The target is a eukaryotic peptide-methionine (R)-S-oxide reductase.

Target sequence: MSVSVLSKGSVKKTDQEWKSLLSREEYRILREKGTERAGSGEYDKFYPKKGEGHFACRGCGNPLYSAAAKFNSGCGWPAFDKCYKGAVTTHVDNSFGMRRVEIVCGACGGHLGHVFEGERMTDTNERHCVNSVSIRFVKGVEPSGADEEKVTGY

Starting minibinder sequence: QRERERQERLLREFQRLLDRYAAEVAAEEDPEARRRLRQKVFDFLQWVASHRALQAHAARFEREMRRRLR

A model of the two together, with the target as the first chain:
């Protein structure tokens, strides 16, 4: 059984369909761009080894991050330094009068969190700061042949 | 010295934004809309807290906002 990154924009559901699929908190985070409290998430202190699985979008199942991409940022949220090619899309967000770079699932547009560059925590020099509620660890399966990429620096 | 000055400007900007949003929450009469506005303030503060250098400041702002936005 193979798994692959879904095409960008390929998962479209109405708000009502999302509400019936997602819990209240999942909907708040994935569809209303909420943020879980620091240190509260299931995957905050979870560090699977290469080959143990991958992280997929909680809303649509699109593979997003390999286990190897996860690192310890010390900030209280899951942190990844790269994503599967085509899996994550960025949007500049100037709400609150501050420039932030939102990251979303490329397939369904579900809110993942924000990406930061220039912190030099790993070789990619970027950190995807992701809500645990936005992702689900899929044990024992990895996307076949998937390249990984950065979303900043261009 | 230059980094301290940038951080101070940023914190003043955060305070201005938080004051503006607190006024919007206080003025909102629809309970559901008010709850959503209140939640946006705390989501923003989590974003501030995700910057390691700002975590203590984010905690201070959060205590202030929980008091003001009861």
């Amino acid at each position: 059984m193979s798994v692959s990154v879904l095409s960008k924009g390929s998962v479209k559901k109405t708000d009502q369909e999302w509400k019936s699929l997602l819990s209240r908190e999942e909907y708040r985070i994935l569809r209303e761009k909420g943020t879980e409290r620091a240190g509260s998430g299931e995957y905050d202190k979870f560090y699977p080894k290469k080959g143990e699985g991958h992280f997929a979008c909680r809303g649509c199942g699109n593979p997003l991050y390999s286990a190897a991409a996860k690192f310890n940022s010390g900030c209280g949220w899951p942190a990844f330094d790269k994503c599967y090619k085509g899996a994550v899309t960025t949007h500049v967000d100037n709400s609150f009068g501050m420039r932030r770079v939102e990251i979303v699932c490329g397939a369904c547009g579900g809110h993942l969190g924000h990406v930061f560059e220039g912190e030099r925590m790993t070789d990619t020099n970027e950190r995807h700061c992701v809500n645990s509620v936005s992702i689900r660890f899929v044990k024992g399966v990895e996307p076949s042949g998937a390249d990984e990429e950065k979303v900043t620096g261009y | 010295q230059r980094e301290r000055e940038r951080q101070e400007r940023l914190l003043r900007e955060f305070q201005r934004l938080l004051d503006r949003y607190a006024a919007e929450v206080a003025a909102e009469e629809d309970p559901e809309a008010r709850r959503r506005l209140r939640q946006k303030v705390f989501d923003f503060l989590q974003w501030v807290a995700s910057h390691r250098a700002l975590q203590a400041h984010a905690a201070r702002f959060e205590r202030e906002m929980r008091r003001r936005l009861r």

All structures and effects described here are computed predictions, and none has been checked by experiment.

The first step is L17M, in the binder's first helix, where leucine rests against target F96 and M98. Computed binding stays about level. Methionine touches the same pair, so one hydrophobic side chain seems to serve as well as the other. The starting design remains the current lead.

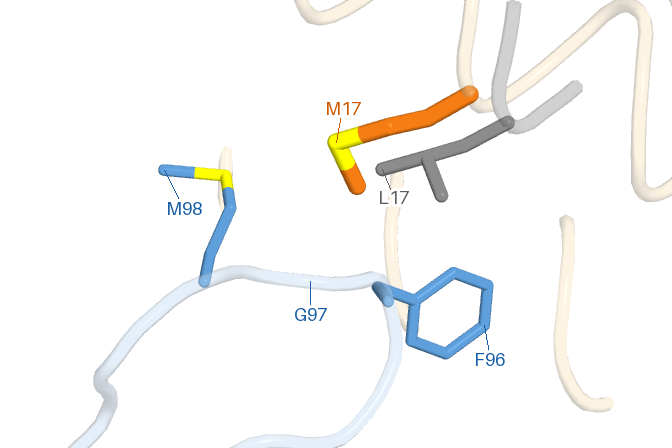
L17M beside target F96, G97 and M98, with the old side chain in gray, the new one in orange and target residues in blue. Each close-up shows one of several predicted models, with close polar atoms joined by dashes; the description keeps to bonds found in a majority of the models.

Q46W, in the second helix, replaces a glutamine that touches target T35 and W77 and hydrogen-bonds to the backbone of A38. Predicted binding is essentially unchanged, and the edit is left behind. Tryptophan lies against target T35, R37, A38 and W77, its wider coverage perhaps only offsetting the lost hydrogen bond.

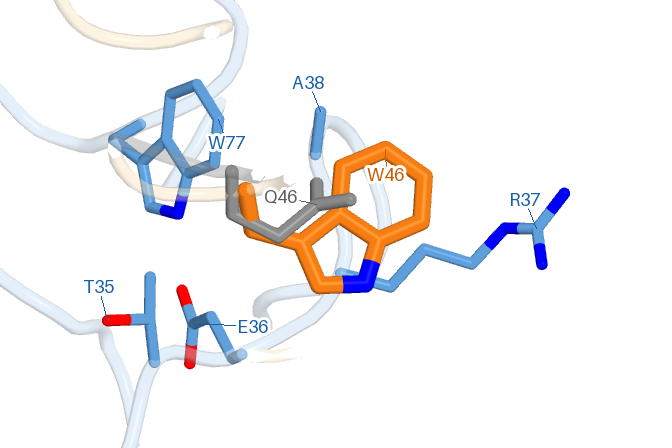
Q46W with target T35 through A38 and W77.

Y21H changes a first-helix tyrosine that leans on target F96. The design is predicted to bind more tightly and becomes the current lead. Histidine keeps the F96 contact, while binder L17 shifts from F96 to G97 and binder F44 reaches target R100. The smaller ring may let its neighbors settle more closely.

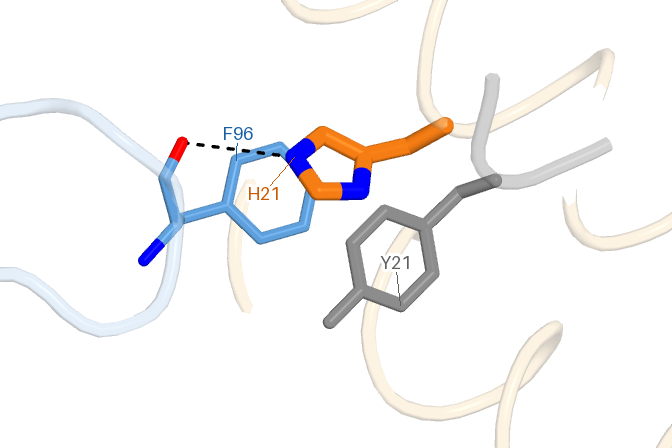
Y21H next to target F96.

In the binder loop after the second helix, H51 sits against target F116. The edit H51P is predicted to diminish binding and is dropped. Proline makes no lasting target contact, and binder W47 loses target H114. Removing an aromatic partner for F116 while constraining the backbone probably unsettles this region.

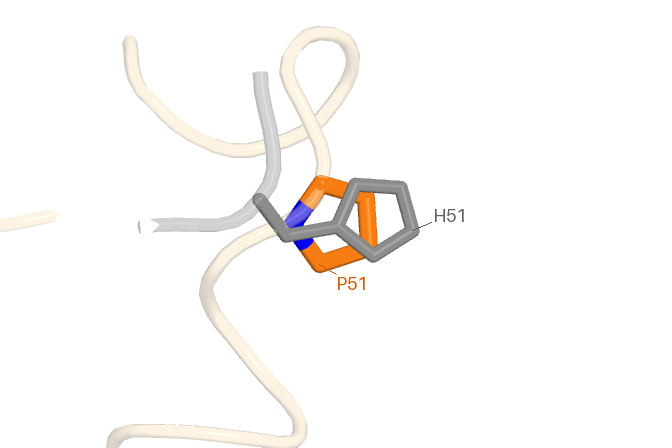
H51P, with the old binder overlaid on the new pose.

A58R alters a third-helix alanine that has no consistent contact with the target. Computed binding goes up, and the edit joins the current lead. Arginine lies against target C75 and hydrogen-bonds to the backbones of G74 and C75, while the backbone of binder R52 gains a bond to target E119. A long hydrogen-bond donor seems well suited to reaching this loop's carbonyls.

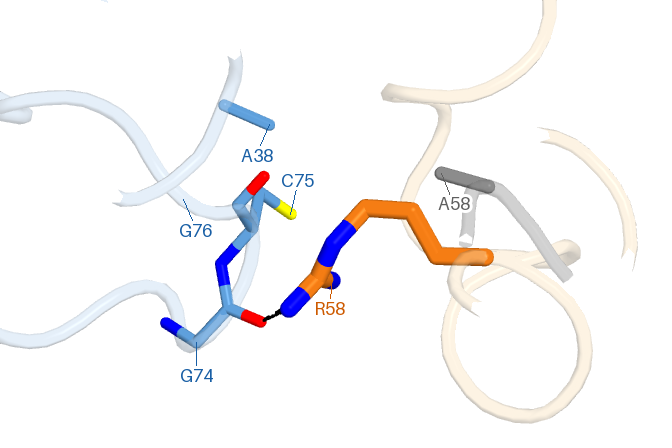
A58R with target A38, G74, C75 and G76, the old binder overlaid on the new pose.

Next is S50D, at the end of the second helix. Serine nestles against target W77, and its backbone hydrogen-bonds to target R127. Computed binding drops sharply, so serine stays. The complex can no longer be modelled reliably, leaving no new contacts to interpret. Burying a charge beside tryptophan is one possible cost.

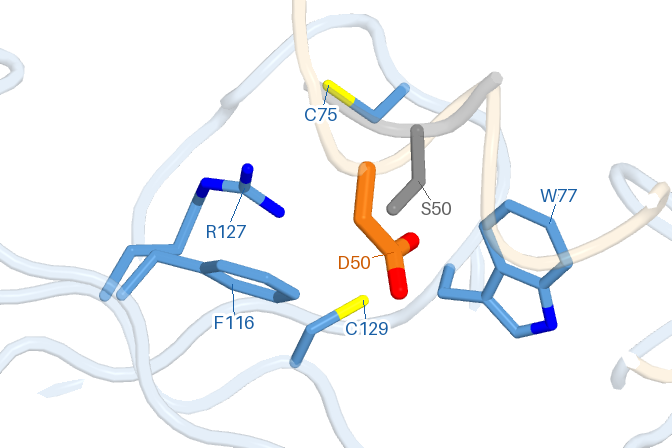
S50D among target C75, W77, F116, R127 and C129.

H51P returns, now on the lead carrying R58, again replacing the histidine against target F116. It is predicted to diminish binding greatly and is discarded. Proline again finds no stable partner, and the hydrogen bonds from binder S50 to target R127 and binder R52 to target E119 disappear. The loop's shape probably supports both flanking residues.

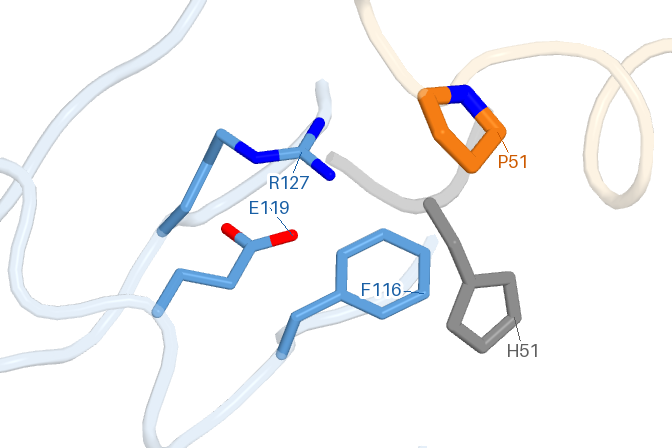
H51P near target F116, E119 and R127.

S50A+H51P edits both the serine that meets target W77 and R127 and the histidine on target F116. This design is predicted to bind far more weakly and is not kept. Alanine retains W77 but lacks the R127 bond, and proline only grazes target E119 and R127. Since H51P alone has a similarly large effect, alanine's own contribution is unclear.

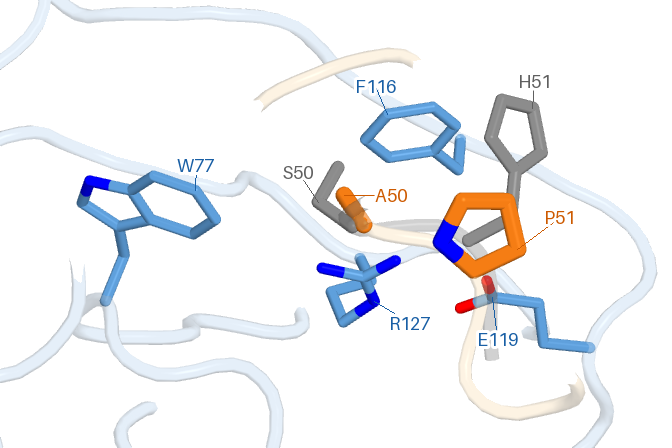
S50A+H51P with target W77, F116, E119 and R127.

The following step is R52Y+E62V. In the loop, R52 hydrogen-bonds to target E119 and lies against E119 and M121, while E62 in the third helix only brushes target R37 and A38. Computed binding falls steeply, and the current lead stands. Tyrosine turns up at target M98, valine has no steady partner, and binder S50 and H51 lose their respective holds on target R127 and F116. Losing the E119 anchor could explain the rearrangement, though the edits are not tested separately.

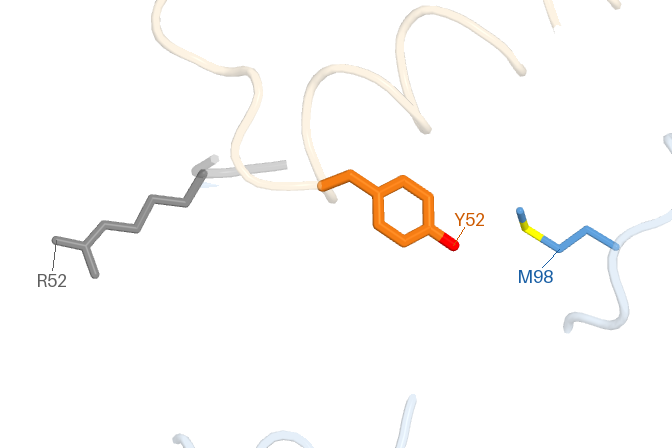
R52Y beside target M98, with the old binder overlaid on the new pose.

F61L replaces a third-helix phenylalanine with no regular target contact. The edit is predicted to boost binding and is carried forward. Leucine also stays off the target, but binder H21 gains a hydrogen bond to the backbone of target F96, and binder V48 meets target M98. The benefit is presumably indirect, perhaps through the way the binder's helices fit together.

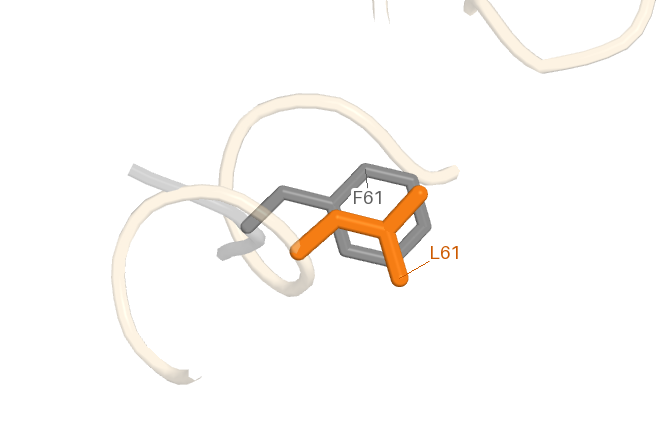
F61L, with no target residue close enough to be drawn.

Q39R+V48I changes two second-helix residues: Q39, now without a steady partner, and V48, which touches target M98. Computed binding goes up, and both edits enter the current lead. Isoleucine keeps the M98 contact and may fill the space better. Arginine sits near target R28, a like-charge pairing that does not explain a gain. Neither edit can be credited alone.

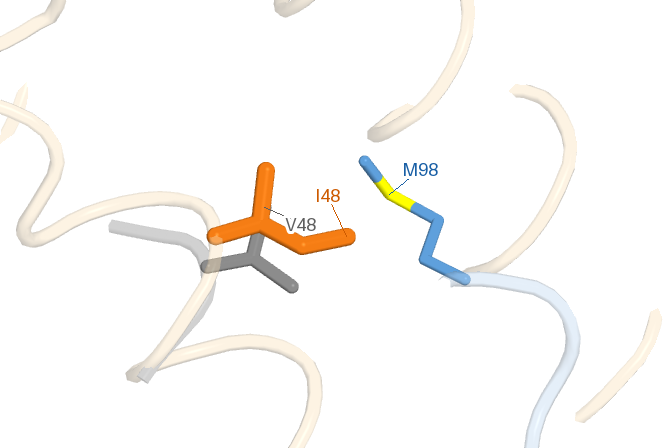
V48I against target M98.

In L17F+D43Y, the first-helix leucine touches target G97 and M98, and the second-helix aspartate touches target T35. The pair is predicted to diminish binding severely and is set aside. Phenylalanine contacts target F96 and M98, and tyrosine hydrogen-bonds to target R28 and covers G34 and T35. However, binder H21 loses its bond to target F96, and binder K40 loses contact with it. Either bulky ring might be displacing the helices.

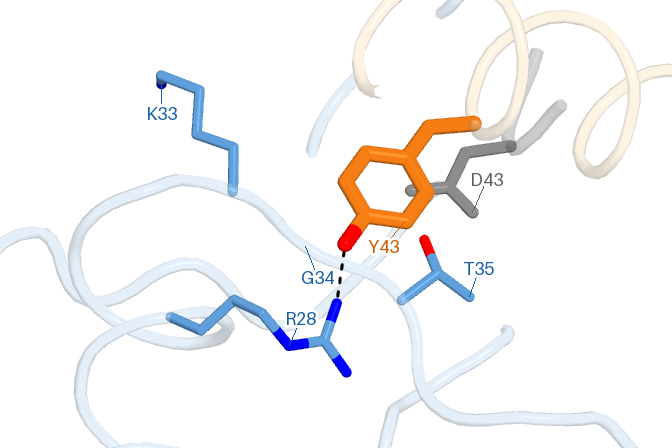
D43Y with target R28, K33, G34 and T35.

D43M changes that same aspartate beside target T35 on its own. The design is predicted to bind much more weakly, so aspartate is retained. Methionine touches target K33 instead, binder Q46 leaves target W77, and the bond from binder H21 to target F96 again vanishes. Both substitutions suggest that a short acidic residue suits this spot, near the target's positive R28, better than a large neutral one.

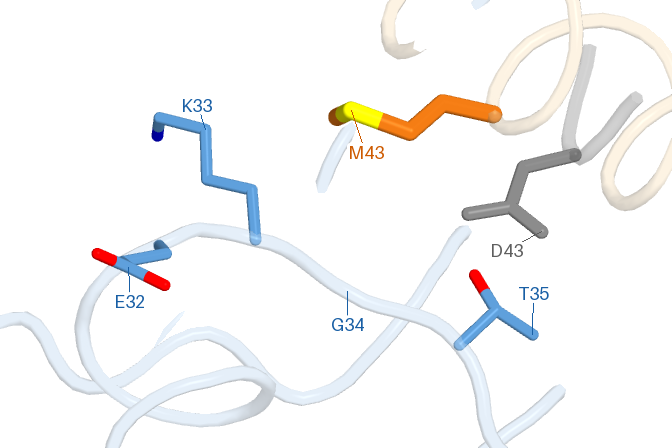
D43M with target E32, K33, G34 and T35.

R39E+Q46E edits the second-helix arginine near target R28 and the glutamine on target W77. Computed binding goes down, and the current lead is unchanged. E39 scarcely reaches R28, E46 still touches W77, and binder H21 and K40 each lose an interaction with target F96. Removing the like-charge pairing is evidently not enough. A charge beside W77 may be costly, but this step cannot separate the two effects.

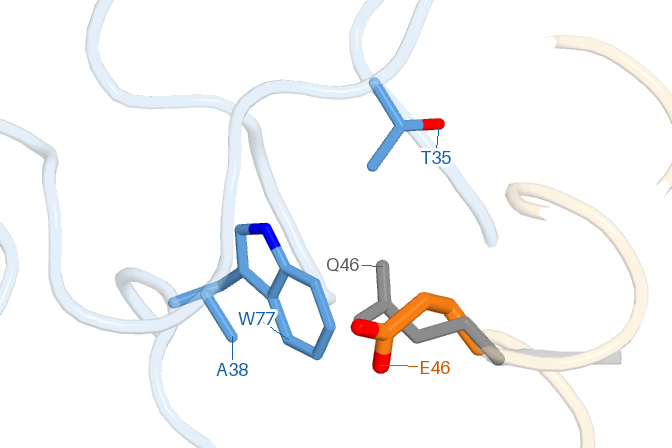
Q46E with target T35, A38 and W77.

W47F replaces the second-helix tryptophan that spans target M98, R100, H114 and F116. A large loss of binding is predicted, and tryptophan stays. Phenylalanine touches the same residues, but binder I48 loses target M98, V41 loses target F96, and the backbone of R52 loses its bond to target E119. The larger indole probably fills this site in a way that positions the surrounding contacts.

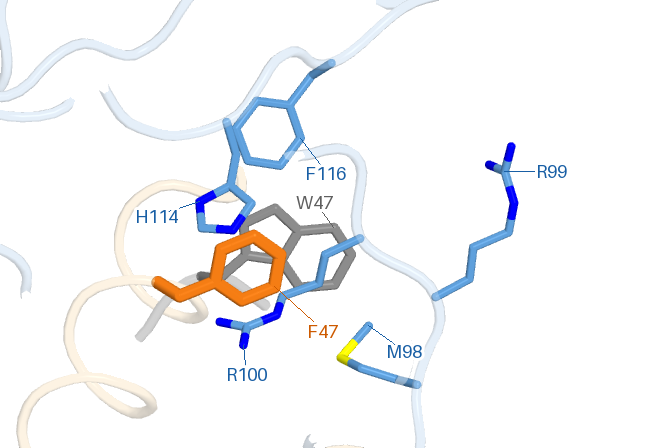
W47F among target M98, R99, R100, H114 and F116.

R6M+E13R changes two first-helix residues that only skim target G118 and M98, respectively. The result is predicted to bind more weakly and is not adopted. M6 has no persistent contact and R13 rests on target M98, while the H21 hydrogen bond and K40 contact with target F96 are lost. The helix may have shifted, though which edit is responsible is unknown.

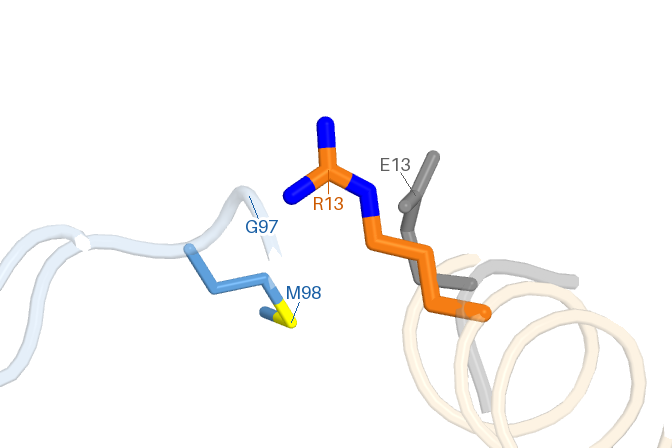
E13R beside target G97 and M98.

The best design overall carries Y21H+Q39R+V48I+A58R+F61L. It is predicted to bind far more tightly than the starting design, and its interface is modelled with confidence.

Final sequence: QRERERQERLLREFQRLLDRHAAEVAAEEDPEARRRLRRKVFDFLQWIASHRALQAHRARLEREMRRRLR

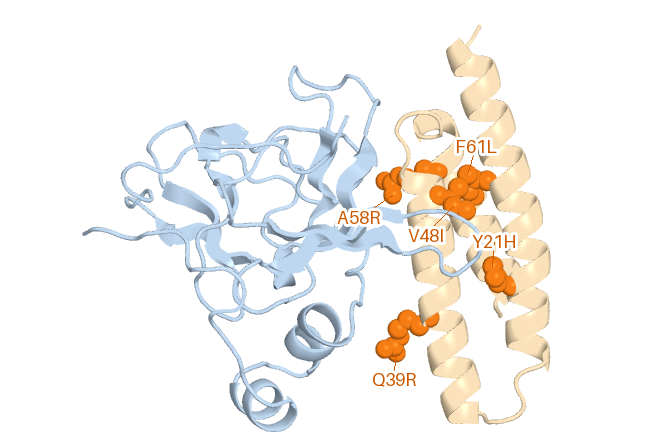
The final complex, with the target in pale blue, the binder in pale orange and side chains that differ from the start as orange spheres.

For this target, the predictions favor a hydrophobic center with tryptophan at binder position 47, against target M98, R100, H114 and F116. Around it, binder L17, V41, F44 and I48 cover the target's F96 to M98 loop, and histidine at 21 adds a backbone hydrogen bond there. Leucine at 61 appears to help from outside the interface.

At the edges, the predictions favor well-placed polar groups: aspartate at binder position 43 beside target T35, serine at 50 against target W77 and R127, histidine at 51 on target F116, and arginines at 52 and 58 bonding to target E119 and the C75 backbone. They tolerate methionine at 17 and tryptophan at 46, at least in the starting design. They disfavor proline at 51, aspartate at 50, a smaller ring at 47 and a large neutral residue at 43. A new contact is of doubtful value when it comes at the expense of those already holding target F96, E119 or R127.